The target is a bacterial mannose-6-phosphate isomerase type II C-terminal domain-containing protein.

Target sequence: MNTIVNKPWGTYQVLDQGKNYLTKKIYVKPNGKLSLQSHRHRSEHWTIVQGVAEVTIDDKVFKLESNKSIFIPSKSKHSLANKYDSDLILIEVWYGDKLSEEDIIRYEDIYGRV

Starting minibinder sequence: GPEEAAAIYAAQMAVLNDQLDQVYILILENPGNPELKARLKEIRRELLRIYKIVRRLEEEADEEIERRRRQ

Predicted complex (target, then binder):
Amino acid sequence: MNTIVNKPWGTYQVLDQGKNYLTKKIYVKPNGKLSLQSHRHRSEHWTIVQGVAEVTIDDKVFKLESNKSIFIPSKSKHSLANKYDSDLILIEVWYGDKLSEEDIIRYEDIYGRV
Amino acid sequence: GPEEAAAIYAAQMAVLNDQLDQVYILILENPGNPELKARLKEIRRELLRIYKIVRRLEEEADEEIERRRRQ
């Protein structure tokens, strides 16, 4: 059984992993936000399965309701926010040749946003 | 070389990112704690320093790839 990992914004759980892919269930609590980030060696696919997500990719902002998906290219700056009072749940799929939790730059924490 | 240096710094950033997440969790449980706020600032400062180094190393690597393509 895969471990649930606690984060300030909610939780994630790895569901499956292969050589070139990894899947996660991501729960974002009401008003939770993941930092603006990028990855050098993977792309990501997000499918919203419950709630509403505000997704930022580079300079563009998207509002995604349940049953919507979005692709995040490698090296693209992206963030995820739950600006609502209900739970947000999505499935995140990683694709790439060098999959690692260490492959992350977090921009908001680097620049000291409060 | 530059690739080895970048890997060392990426690993250090990962440790700091995990520490940052844990400090944020503790702040949610203990709002207004000045020791936690000080720790947060310290981690952010170190992350910024390392990020600048990683950016230079990645730029150097990209420039080398571009030079090889032009030869």

All structures, and all judgments of whether a change helped binding, were computed rather than measured.

The first variant combined M13H+D62Y. In the binder's first helix, M13 grazed target I104 and I105, while in the second, D62 formed a salt bridge with target R40. Predicted binding was reduced, and the binder could no longer be placed confidently. Losing the charge pair or putting a polar ring beside the isoleucines could each have been responsible.

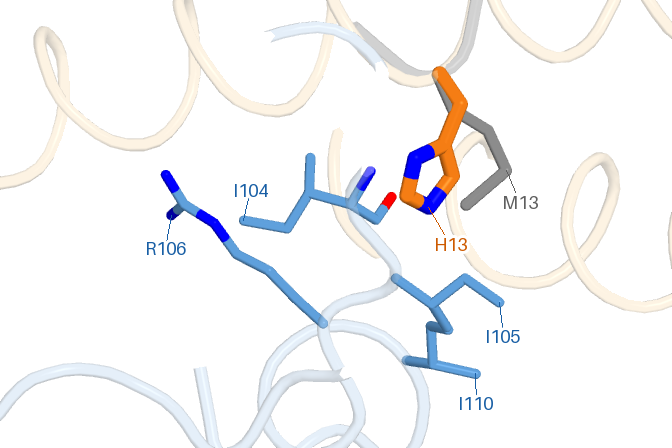
M13H is shown with target I104, I105, R106 and I110, the old side chain gray, the new one orange and the target's residues blue. The close-ups each come from a single predicted structure, whose polar contacts are dashed; the text goes by what most predictions agree on, which may be fewer bonds.

D21N altered a first-helix aspartate that formed salt bridges with target K7 and R106 and rested against P8. This reduced predicted binding and left no reliable pose. Asparagine is nearly the same size but neutral, which suggests that the negative charge mattered between these basic side chains.

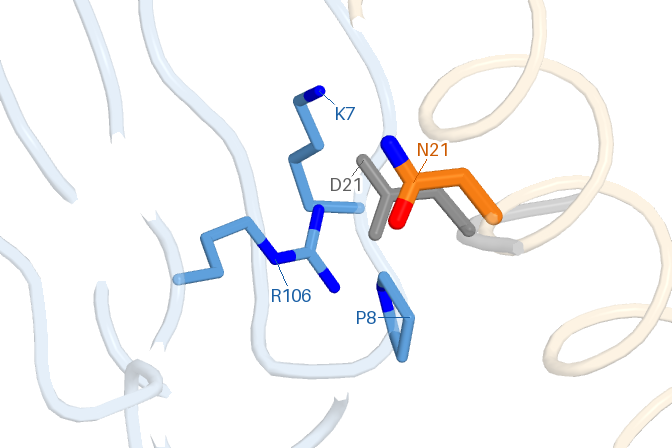
D21N is overlaid on the earlier pose, with target K7, P8 and R106.

A11P replaced a first-helix alanine that only brushed target E102. Predicted binding fell, with no dependable placement of the binder. Proline lacks the backbone NH needed for helical hydrogen bonding, so a distorted helix seemed a likelier cause than the loss of so faint a contact.

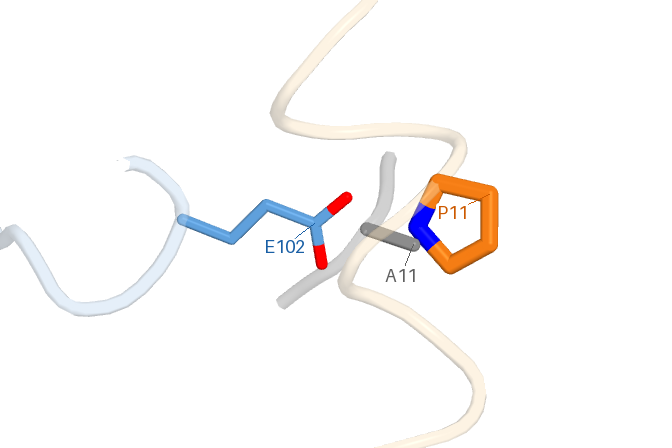
A11P is overlaid on the earlier pose, with target E102.

In the second helix, L48I exchanged a leucine lying against target I110 for its isomer. Predicted binding was essentially unchanged. Isoleucine met the same residue, apparently an equivalent hydrophobic contact, and the leucine was retained.

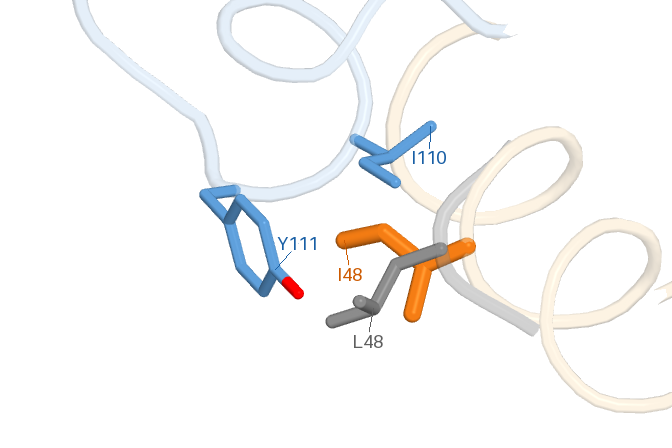
L48I is shown with target I110 and Y111.

A11V+N17D changed both the alanine near target E102 and a first-helix asparagine that leaned on target R106. The pair reduced predicted binding, and the modelled pose became uncertain. An aspartate beside an arginine might look attractive, but it would also add charge one turn from binder D21, and valine is a poorer helix former than alanine. Neither explanation was tested separately.

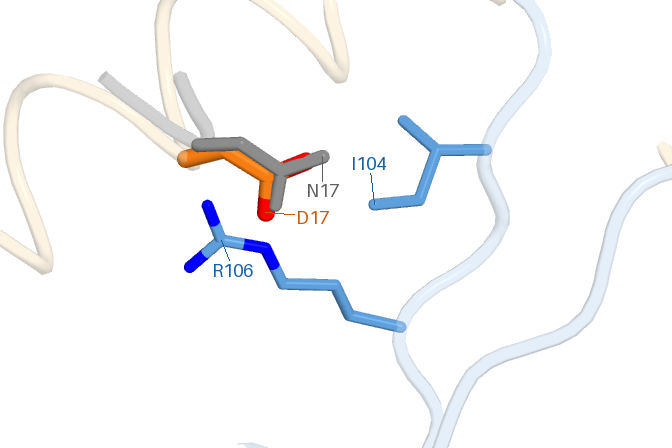
N17D is shown with target I104 and R106.

D21E+L28F lengthened the acid that bridged target K7 and R106 and enlarged a first-helix leucine touching target P8. Predicted binding dropped, and no convincing complex emerged. Glutamate kept the charge but may have reached too far, or the phenylalanine may have crowded the proline.

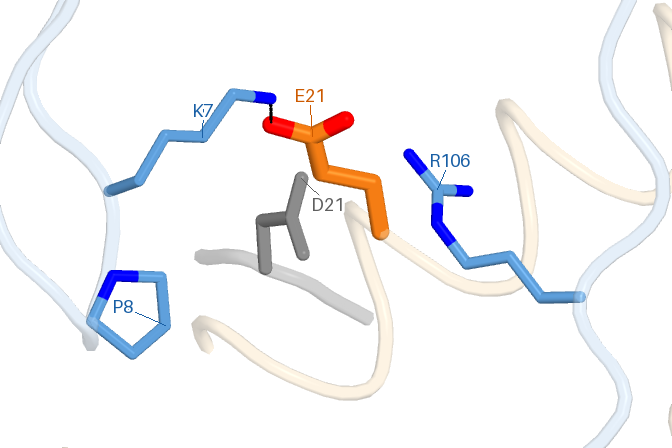
D21E is shown with target K7, P8 and R106.

Y51N replaced a second-helix tyrosine that lay across target I105, Y107 and I110. The result was reduced predicted binding, without a trustworthy pose. A short polar amide probably could not cover this largely hydrophobic patch as the ring had.

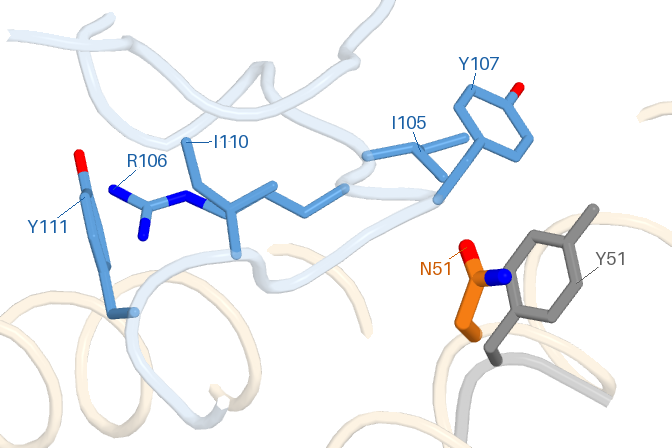
Y51N is shown with target I105, R106, Y107, I110 and Y111.

A10Y put a large ring on the first helix, where alanine had made only glancing contact with target E102. Predicted binding improved greatly. The tyrosine packed against target I105, presumably burying nonpolar surface that alanine could not reach. This variant became the working design.

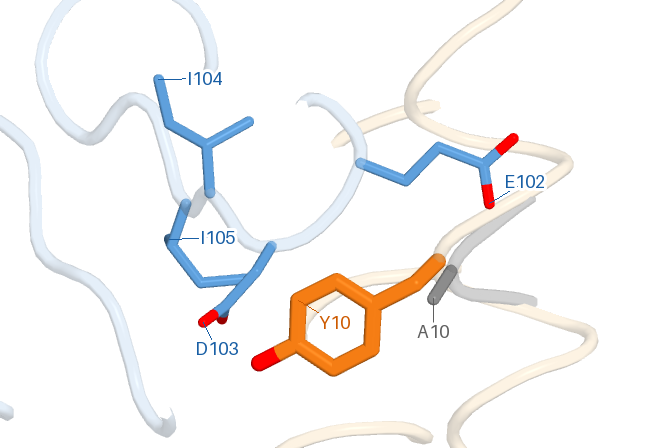
A10Y is shown with target E102, D103, I104 and I105.

L48K introduced a charge where leucine now contacted both I110 and Y111 of the target. Predicted binding was sharply reduced. The lysine found no stable partner, and its long, charged side chain was probably ill suited to lying against these residues.

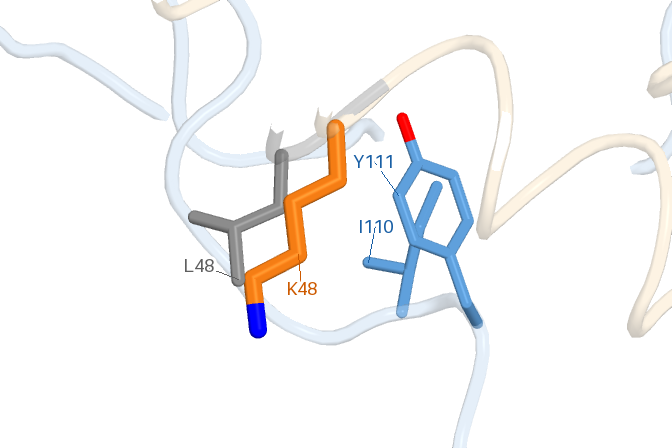
L48K is shown with target I110 and Y111.

E58M replaced a second-helix glutamate that both packed against target R40 and formed a salt bridge with it. Predicted binding stayed about level. Methionine still lay along the arginine, suggesting that the charge pair was dispensable or that nonpolar contact made up for it. The substitution was not kept.

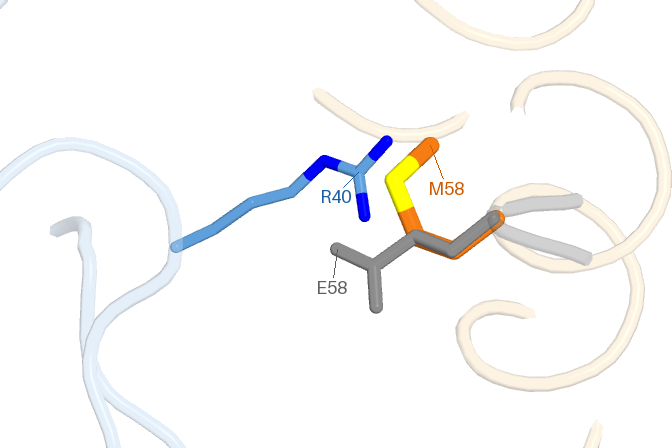
E58M is shown with target R40.

L20F enlarged a first-helix leucine that sat against target D109. A large reduction in predicted binding followed, and the binder had no well-defined position. The rigid ring may have been too bulky for this spot, close to where binder D21 and Y24 held the target.

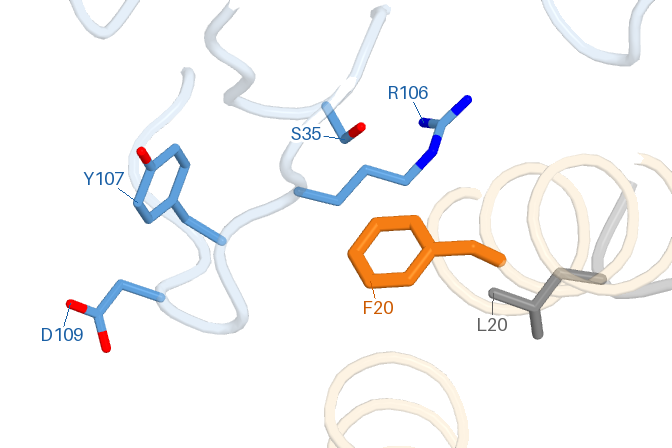
L20F is shown with target S35, R106, Y107 and D109.

Y10M+N17Y exchanged the tyrosine on target I105 for methionine and the asparagine on target R106 for tyrosine. Together they improved predicted binding. M10 spread along target D103, I104 and I105, while Y17 packed against target I104 and R106 and hydrogen-bonded to the backbone of both. Binder M13 also reached target I110, Y51 traded target Y107 for Y111, and E58 lost its salt bridge. Fuller coverage of this target loop plausibly explained the gain, though neither substitution could be credited alone. Both were carried into the working design.

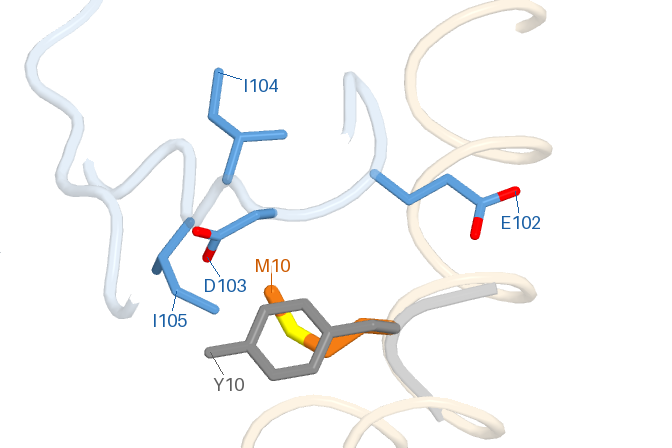
Y10M is shown with target E102, D103, I104 and I105.

E58H replaced the glutamate, which by now only packed against target R40. Predicted binding improved. Histidine kept that contact, and binder E3, near the start of the first helix, came to rest against target R40 and H41. The ring may have suited the arginine better or made room for E3, although the contacts at position 58 did not themselves explain the gain. H58 joined the working design.

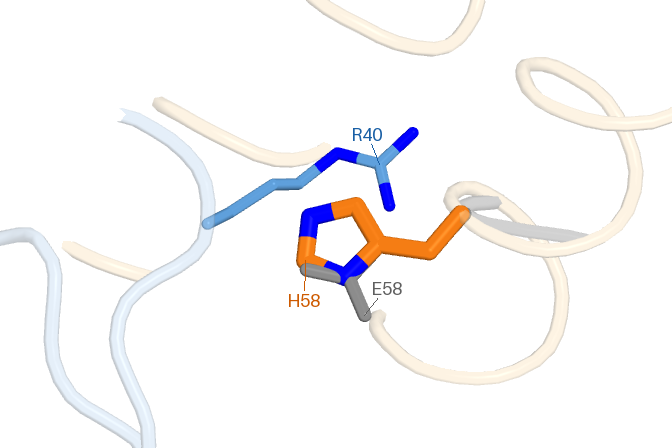
E58H is shown with target R40.

A14H enlarged a first-helix alanine that sat against target E102. There was no appreciable change in predicted binding. Histidine kept that contact, touched target E101 and hydrogen-bonded to its backbone, but such additions may have gained little over contact with water. Alanine stayed.

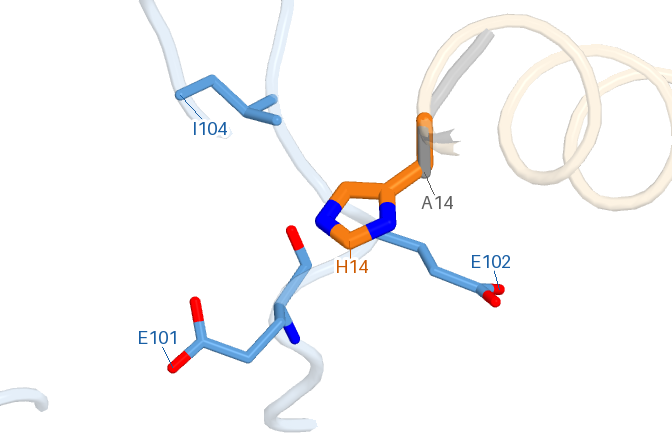
A14H is shown with target E101, E102 and I104.

D21F put an aromatic ring in place of the aspartate that paired with target K7 and R106 beside P8. Predicted binding was greatly reduced, and no pose could be assigned with confidence. As with asparagine, the salt bridges were no longer possible, and the extra bulk probably compounded the loss.

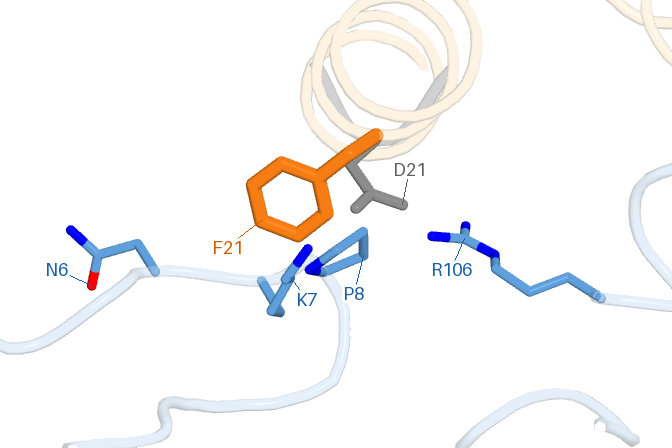
D21F is overlaid on the earlier pose, with target N6, K7, P8 and R106.

L48N placed a small, neutral amide where leucine touched target I110 and Y111. Predicted binding was about the same. Asparagine gave up the packing but hydrogen-bonded to the backbone of target I110, which may have compensated. The position thus did not seem to require a hydrophobic residue, and lysine's earlier cost more likely reflected charge or length. The working design kept leucine.

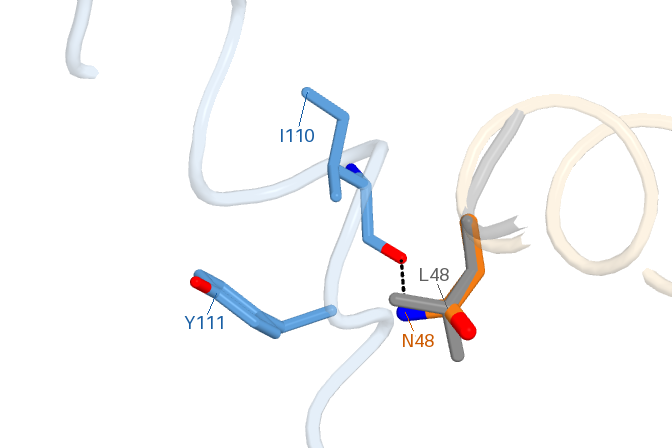
L48N is shown with target I110 and Y111.

R44K swapped one basic residue for another in the second helix, where arginine lay against target G112. This left predicted binding effectively unchanged. Lysine touched target D109 and V114 and hydrogen-bonded to the G112 backbone, while binder L40 and K41 also met target V114. These contacts involved the target's chain end, whose likely flexibility may have limited their value, and the substitution was not adopted.

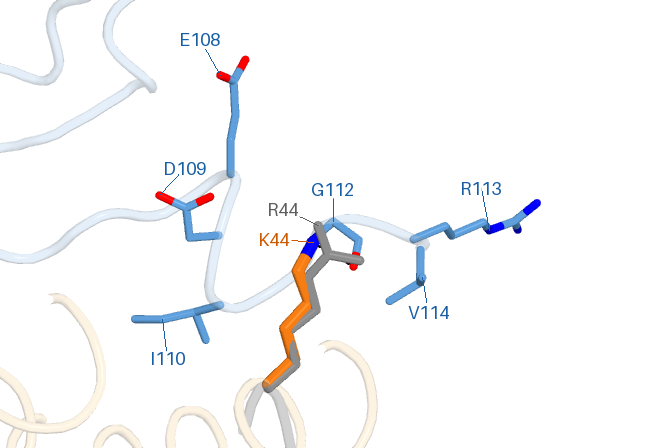
R44K is shown with target E108, D109, I110, G112, R113 and V114.

Y51V shortened the tyrosine that now spanned target I105, I110 and Y111. Predicted binding was reduced. Valine reached only I110. Elsewhere, binder M13 lost target I110, Y17 lost its hydrogen bond to the target I104 backbone, and R44 left target G112. Since both a small polar and a small nonpolar replacement had cost predicted binding, the ring's breadth appeared to matter, perhaps also in seating the neighboring contacts.

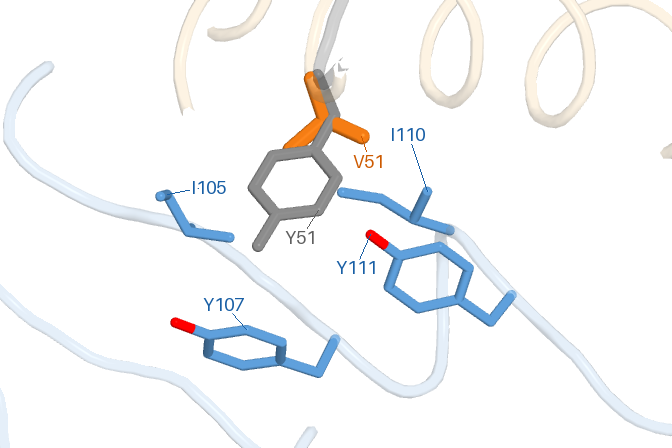
Y51V is shown with target I105, Y107, I110 and Y111.

V54Y enlarged a second-helix valine that had no persistent contact with the target. Predicted binding fell steeply. The tyrosine reached target I105, binder L28 touched target P8, and H58 hydrogen-bonded to target R40. However, binder E3 lost its packing and salt bridge with target R40 and its hydrogen bond to H41. The ring may have crowded an already occupied patch and shifted the binder, costing more than the new contacts supplied.

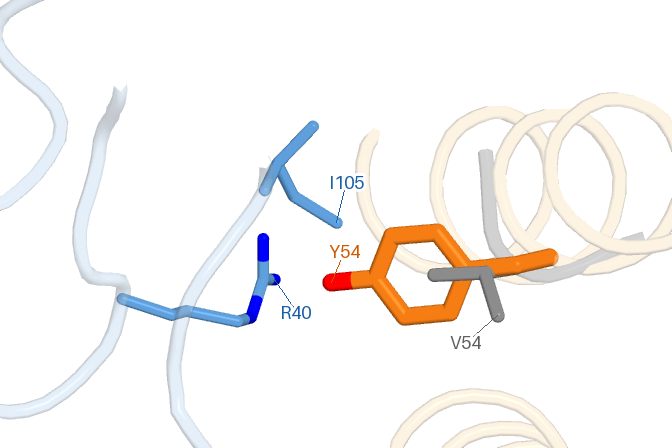
V54Y is shown with target R40 and I105.

The best design overall carried A10M+N17Y+E58H relative to the start. Its predicted binding was greatly improved, and its interface was modelled with confidence.

Final minibinder sequence: GPEEAAAIYMAQMAVLYDQLDQVYILILENPGNPELKARLKEIRRELLRIYKIVRRLHEEADEEIERRRRQ

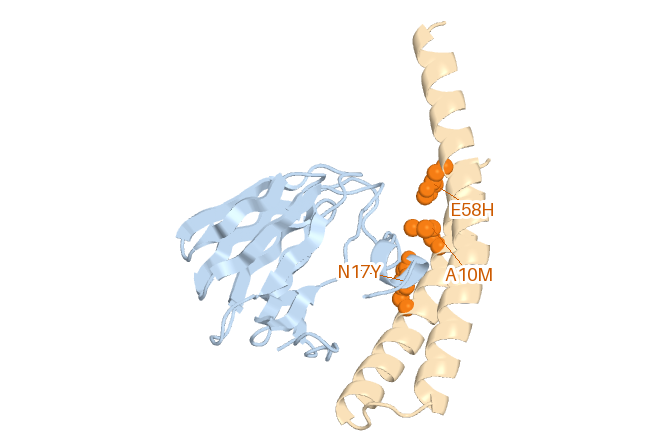
The final complex is shown with the target pale blue, the binder pale orange and the side chains that differ from the start as orange spheres.

Taken together, the predictions favored a binder that covered the target from D103 to Y111 while pairing with its nearby basic residues. On the first helix, that meant aspartate at 21 for target K7 and R106, leucine at 20 against target D109, and a large, mostly nonpolar side chain at 10 for target I105. Methionine at 10 with tyrosine at 17, which bonded to the target backbone, was the best combination tried. Binder Y24 and I25 also contacted the target around P8, but were never varied.

On the second helix, the predictions favored a broad aromatic at 51 over target I105, I110 and Y111, and histidine at 58 against target R40, which binder E3 and D62 also engaged through salt bridges. Position 48 accepted leucine, isoleucine or asparagine, and the changes tried at 14 and 44 made little difference. They argued against removing the charge at 21, shrinking 51, and placing lysine at 48, proline at 11, or bulky rings at 20 or 54.